Designing a minibinder against a C1q domain-containing protein

The starting design is a 72-residue minibinder that lays two helices across its target and runs a strand alongside the target's own strands. The target is a C1q domain-containing protein from Pteriomorphia, possibly a single domain of it. All structures and binding effects here are computed, not measured.

Target sequence: MSKSITNPSIGRRLIFDVVKTNQGGGYNSHTGVFTCPKTGIYVFVWVLRLYSAHHSTELMINNSVYGSIYLNNVNRDSSISSTVVAHVSEGDSIYVRIHSSYKGSGLLISDKHGRPAFSGWLLN

Starting binder: MSPEERERFKAEMLEDALEILEEMPEEEREKFMRLFALFLRSIDNNPDPAKRPGASGSSSSPPYFFLFRYKQ

This is the structural model for those sequences.
């Protein structure tokens, strides 16, 4: 059984709303936005799971794209992740969205066998 | 924080990080853990700013870490 997003629209911000940890309180689970609490170098990681789908997602820092994931699979259930290491200033907004101009297709899966995730931490 | 508190905090953060590892493709896990190890090392190398003698205590950062998952 899957509670998933069927064919999400372009530019849709993905909201990772189940908290596991939020040390420093920067992530808002209602908006899906990490607001940088302290200037520094950060690691951001996001994980997606797709079934027979093609989608591109972007890691945004404010209005700029800092990284992306693209997966196109046929009759497969698989996960993909990407990592961004970037300098971020206090007050910056960091989030994951469906690519702003690439209309994908198919299912983004989230269920007990695997849930998409978004994580990050200050390196120094 | 005390050495005991520091080790407990690191253990809690590692436990949380292991949850995202289970969601990742195997080929991405080594990179994740290498970068996360730098976070843990920074906790060891950056003592509580309130306890540093004579320095500007406001310059130390708390150990910022977030992990969120997509709701089913």
């Amino acid at each position: 059984m899957s509670k998933s997003i069927t064919n999400p629209s372009i530019g849709r911000r993905l909201i990772f709303d189940v908290v596991k940890t939020n040390q420093g309180g920067g992530y808002n689970s209602h908006t899906g936005v990490f607001t940088c609490p302290k200037t520094g170098i950060y690691v951001f990681v996001w994980v997606l799971r797709l079934y027979s789908a093609h989608h591109s997602t972007e890691l945004m820092i404010n209005n700029s794209v800092y990284g992306s994931i693209y997966l196109n699979n046929v009759n497969r259930d698989s996960s993909i992740s990407s990592t961004v290491v970037a300098h971020v200033s206090e007050g910056d907004s960091i989030y994951v969205r469906i690519h702003s101009s690439y209309k994908g297709s198919g299912l983004l899966i989230s269920d007990k066998h695997g849930r998409p995730a978004f994580s990050g931490w200050l390196l120094n | 924080m005390s050495p005991e508190e520091r080790e407990r905090f690191k253990a809690e953060m590692l436990e949380d990080a292991l949850e995202i590892l289970e969601e990742m493709p195997e080929e991405e896990r080594e990179k994740f853990m290498r970068l996360f190890a730098l976070f843990l090392r920074s906790i060891d190398n950056n003592p509580d700013p309130a306890k540093r003698p004579g320095a500007s205590g406001s310059s130390s950062s708390p150990p910022y870490f977030f992990l969120f998952r997509y709701k089913q």

The binder's first helix touches target K20, V47 and A117, among others, while its second gathers hydrophobic side chains around target W121. Binder residues 64 to 70 form backbone hydrogen bonds with the target. Each design makes replacements in the parent, meaning the best binder so far.

What does Y70→L do in the binder's tail? Predicted binding is about the same, and the parent stays. Leucine keeps tyrosine's contacts with target F16, S110 and P116, including the backbone hydrogen bonds, and trades target I15 for M1. The aromatic ring seems dispensable here.

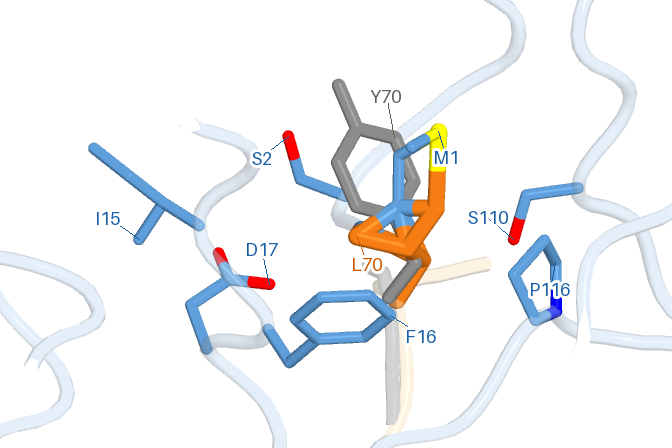
Y70→L near target I15, F16, S110 and P116, with the old side chain gray, the new one orange and target residues blue. Dashes in these pictures mark polar contacts in a single prediction; the text follows the consensus of the predictions, so the two can differ.

How does F9→L fare in the first helix? It is predicted to strengthen binding, and this design becomes the parent. Phenylalanine rests against target Q23, whereas the smaller leucine only grazes it. The contacts do not explain the gain.

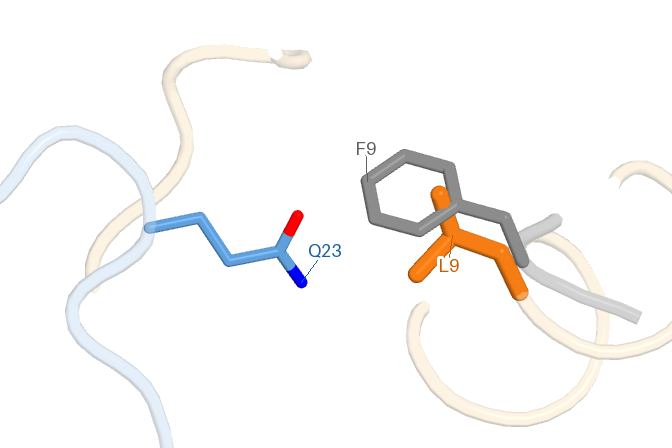
F9→L beside target Q23.

What happens with L67→W in the strand? Binding is predicted to weaken sharply, so leucine stays. It lies against target K20 and S119 while its backbone bonds to K20 and T21. With tryptophan, the binder cannot be placed reliably. The double ring may be too bulky to let the strands pair.

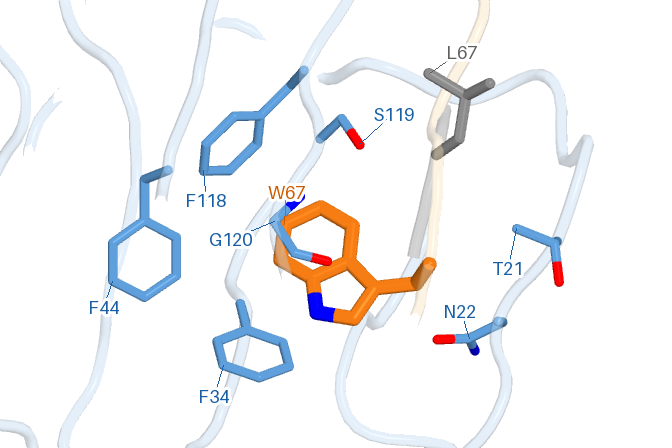
L67→W laid onto the parent's pose, near target T21, F118, S119 and G120.

What about F65→I and F66→I, neighbours in the strand? The pair is predicted to weaken binding and is dropped. Binder I65 retains the contacts with target T21 and W121. Binder I66 still reaches target Y27, F34 and F118 and adds N22, but loses F44 and S119. Poorer filling of this aromatic pocket is a plausible cause, though neither replacement is tested alone.

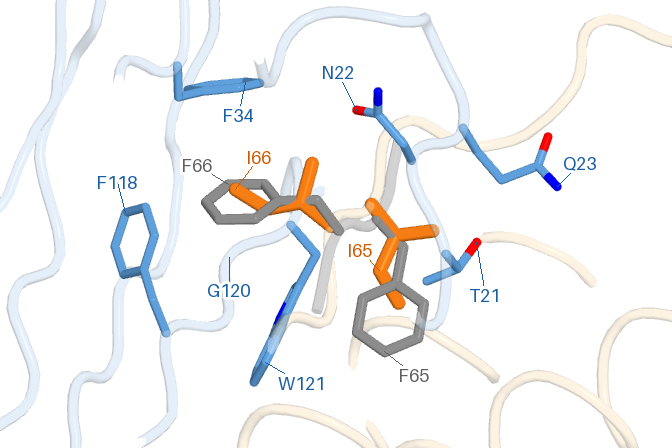
F65→I and F66→I among target T21, F34, F118 and W121.

What comes of E23→M in the first helix with S61→D in the loop before the strand? Together they are predicted to strengthen binding, and both are carried forward. Methionine gives up glutamate's hydrogen bond to the target R115 backbone but lies against V47, R49, G114 and R115, as binder I20 leaves target V47. Aspartate forms a salt bridge with target K38, where serine had no stable partner. The wider packing, the charge pairing or both could be responsible.

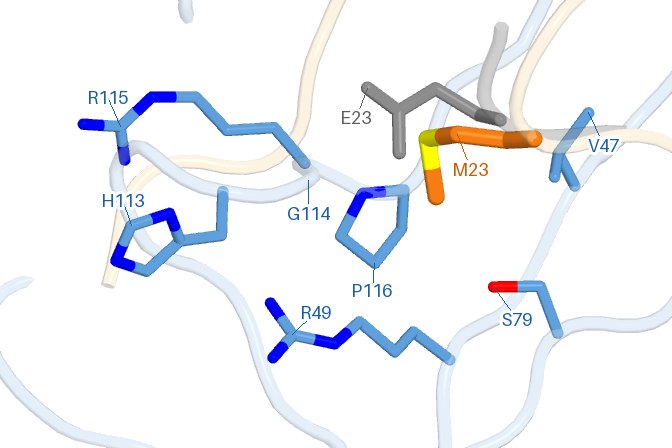
E23→M near target V47, R49, G114 and R115.

How does F32→Y in the second helix combine with Y70→L? Binding is predicted to strengthen, making this the new parent. Binder Y32 covers target V45 and W121 as phenylalanine did, and binder L70 keeps target F16, S110 and P116 while releasing I5 and I15. Binder P25 also picks up target S81. Since Y70→L alone made little difference in an earlier parent, F32→Y may be the contributor, but its contacts do not show why.

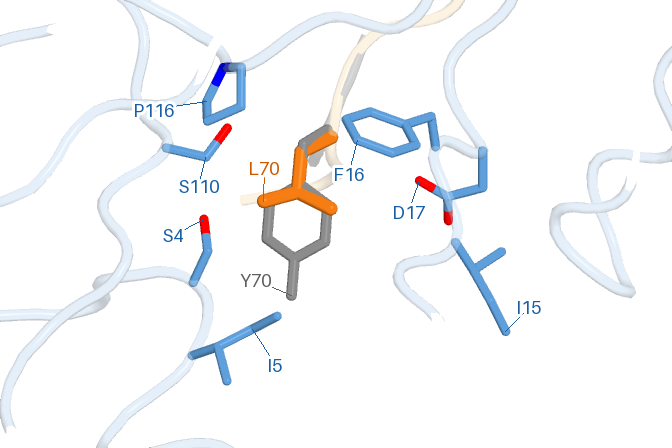
Y70→L near target I5, I15, F16, S110 and P116.

What do Y32→I and L35→V do to that helix's fit? They are predicted to weaken binding greatly and are not kept. In the parent, these positions cover target V43, V45 and W121; the new design has no dependable bound structure. Both new side chains are shorter and branch near the backbone, which could cost reach and helix stability.

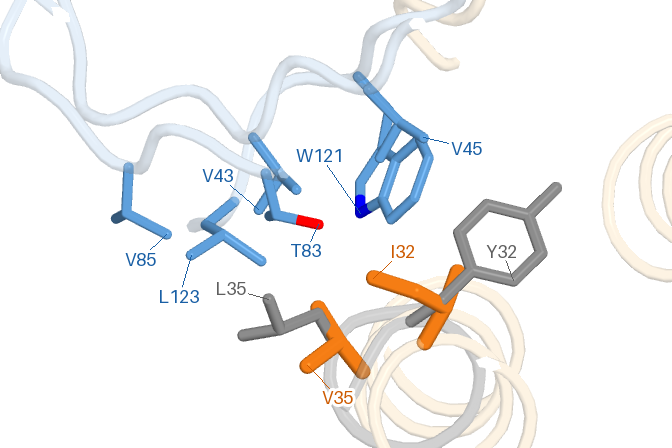
Y32→I and L35→V near target V43, V45 and W121.

What follows from F66→E with F68→L in the strand? Predicted binding is far weaker, with no trustworthy placement, and the parent stands. Its F66 sits among target Y27, F34, F44 and F118, and its F68 meets target F16, V19 and Y27. Burying a charge while removing both rings probably suits this hydrophobic surface poorly, though the effects cannot be separated.

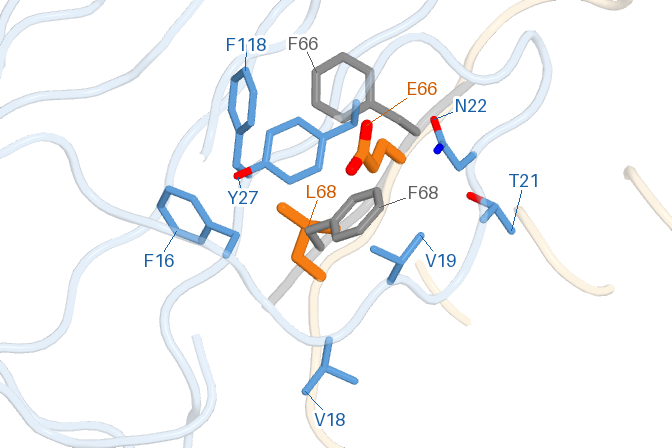
F66→E and F68→L near target F16, V19, Y27 and F118.

And E28→H in the second helix, with P62→T in the loop? This design is predicted to weaken binding and is set aside. Glutamate hydrogen-bonds to target T83, whereas histidine bonds to S81 instead. Threonine, like proline, only brushes the target near G24. The salt bridge from binder D61 to target K38 also disappears, which may contribute to the decline.

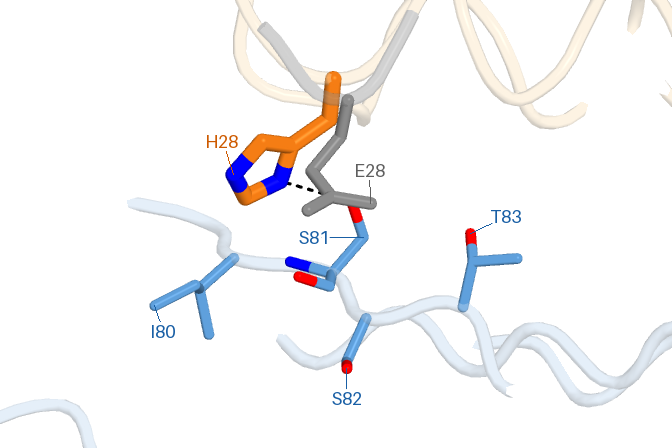
E28→H beside target S81 and T83.

What is the effect of K71→Q in the tail? Predicted binding hardly changes, so lysine remains. Both residues touch target V18 and make a backbone hydrogen bond to D17. Glutamine loses the packing against target D17 and adds a backbone bond to K3. The positive charge appears to matter little.

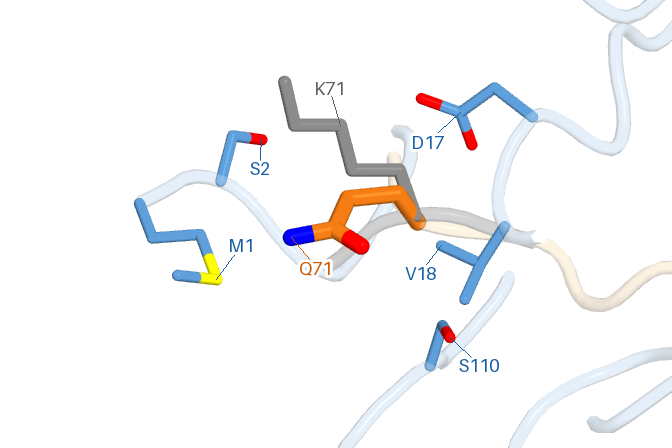
K71→Q near target D17 and V18.

How does the strand respond to L67→Y and R69→Q? Binding is predicted to stay about level, and neither is adopted. Both positions keep their backbone pairing. Tyrosine adds target A117, while glutamine loses arginine's contact there and its hydrogen bond to the target R115 backbone. Gains and losses may cancel. A single ring evidently can fit at binder position 67, at least in this pairing.

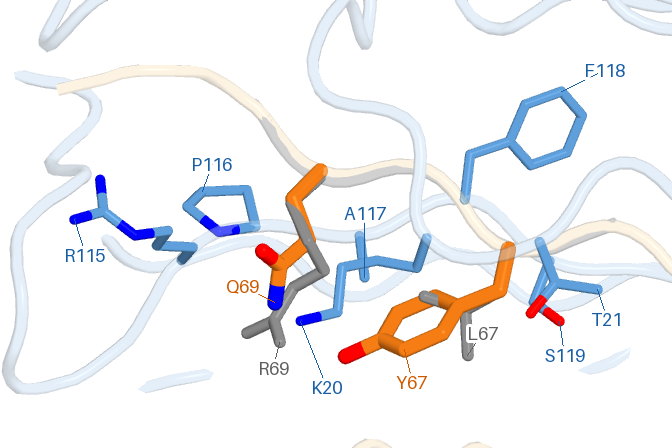
L67→Y and R69→Q near target K20, R115, A117 and S119.

What does F65→L do on its own? It is predicted to weaken binding severely, and phenylalanine is retained. The ring lies against target T21 and W121, with a backbone bond to Q23. Leucine makes only glancing contact and loses that bond, suggesting that phenylalanine helps seat the strand. Isoleucine held these contacts in the earlier pair, so shape may matter as well as size.

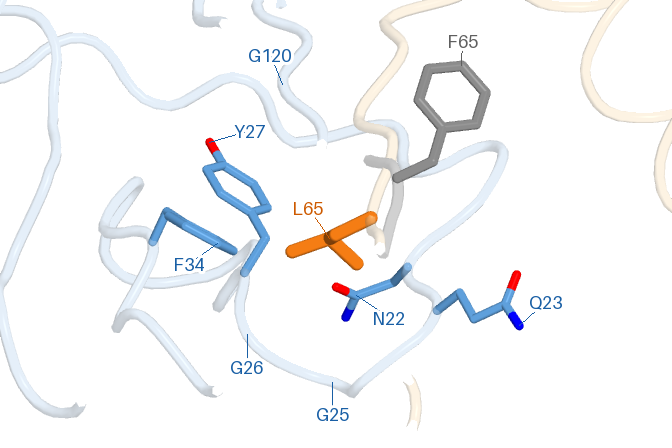
F65→L near target N22, Q23 and G120.

What if E19→W in the first helix accompanies F65→W? The prediction is much weaker binding, so both are discarded. The parent's E19 forms a salt bridge with target K20, and its F65 meets target T21 and W121. No reliable complex emerges with the tryptophans. Lost charge pairing and crowding are both possible causes.

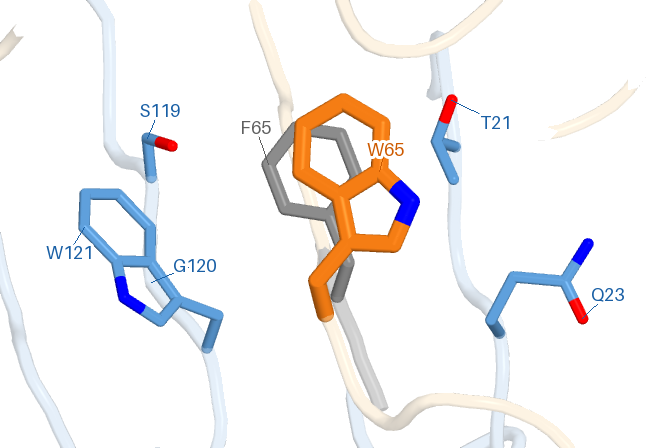
F65→W near target T21, Q23 and W121.

How does F66→L fare alone? It is predicted to weaken binding by a wide margin, leaving the parent in place. Leucine keeps target F34 and G120 but loses Y27, F44, F118 and S119, so it probably underfills the pocket. Isoleucine reached more of that pocket, which may be why the earlier double replacement cost less.

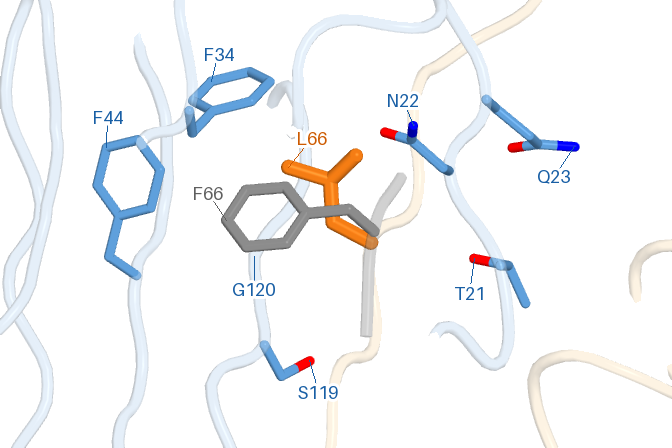
F66→L among target F34, F44, S119 and G120.

What about L70→F in the tail? Binding is predicted to weaken, and leucine stays. Phenylalanine adds contacts with target S2 and I5 but loses the backbone hydrogen bond to S110, and binder E28 parts from target S81 and T83. These losses may outweigh the added packing. Ring size alone is an unlikely explanation, since tyrosine kept the bond to target S110 and matched leucine earlier.

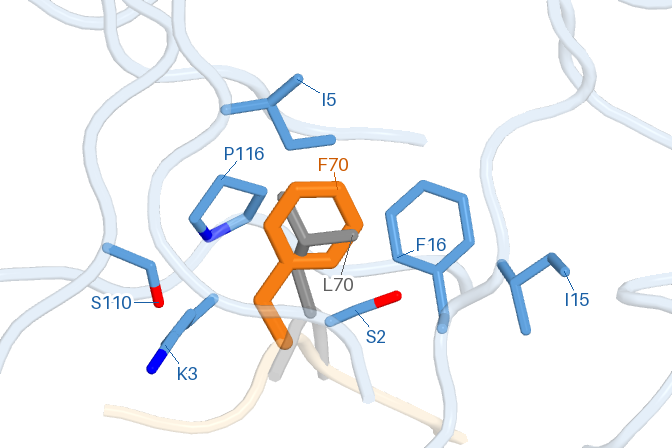
L70→F near target S2, I5, F16, S110 and P116.

What results from E28→N together with R69→Q? There is little change in predicted binding, and the parent is kept. Asparagine loses the hydrogen bond to target T83 and scarcely reaches S81. Glutamine loses the bond to target R115 but preserves the packing and the backbone pairing with D17 and V18. Neither lost hydrogen bond seems essential.

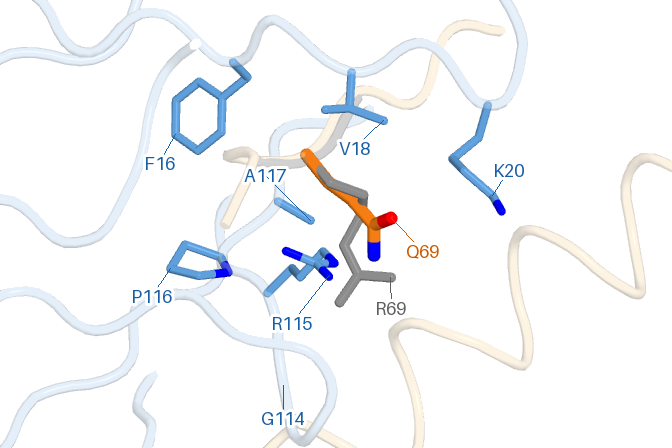
R69→Q near target V18, K20, R115 and A117.

What do P49→I in the long loop and Q72→M at the tail's tip do? They are predicted to strengthen binding, and both are kept. Binder position 49 has no lasting target contact before or after. Glutamine only skims target S4, whereas methionine settles against K3, S4, I5, L108, I109 and S110. Its flexible, nonpolar side chain plausibly suits this partly hydrophobic patch, though an indirect effect of P49→I cannot be excluded.

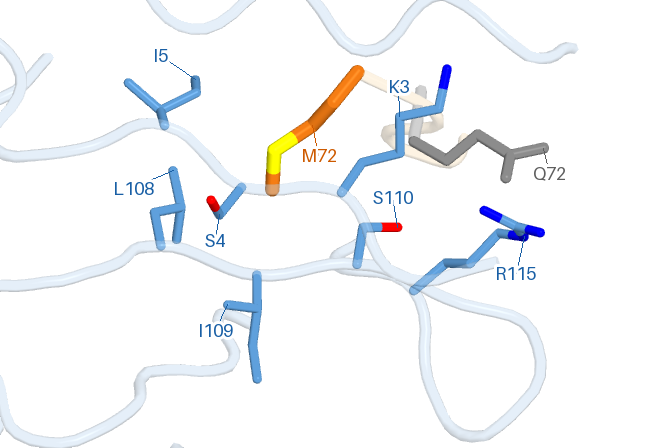
Q72→M near target K3, S4, I5, L108, I109 and S110.

That design is the best overall and is predicted to bind far more strongly than the start. It carries F9→L, E23→M, F32→Y, P49→I, S61→D, Y70→L and Q72→M.

Final binder: MSPEERERLKAEMLEDALEILEMMPEEEREKYMRLFALFLRSIDNNPDIAKRPGASGSSSDPPYFFLFRLKM

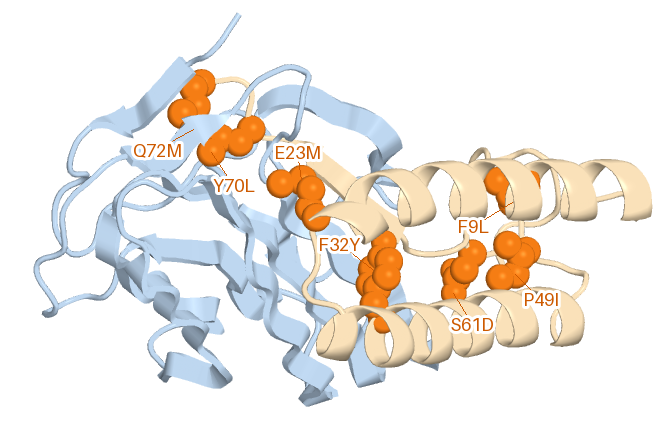
The whole final complex, with the target pale blue, the binder pale orange and side chains that differ from the start as orange spheres.

So what does this target want from a binder? The predictions favor a backbone-paired strand with phenylalanine at binder positions 65 and 66, the latter filling the target's aromatic pocket. They also support keeping binder F68, and Y32 and L35 near target W121, although these were changed only in pairs. The favored design has methionines at 23 and 72 for broad packing and aspartate at 61 facing target K38, each introduced alongside another replacement. Leucine suits binder position 9, and leucine or tyrosine suits 70, while 69 and 71 tolerate glutamine.

The predictions argue against aliphatic replacements at binder positions 65 and 66, tryptophan at 67 and phenylalanine at 70. Paired replacements also counsel caution about a charge at 66, tryptophan at 19 and 65, short branched side chains at 32 and 35, and histidine at 28 with threonine at 62.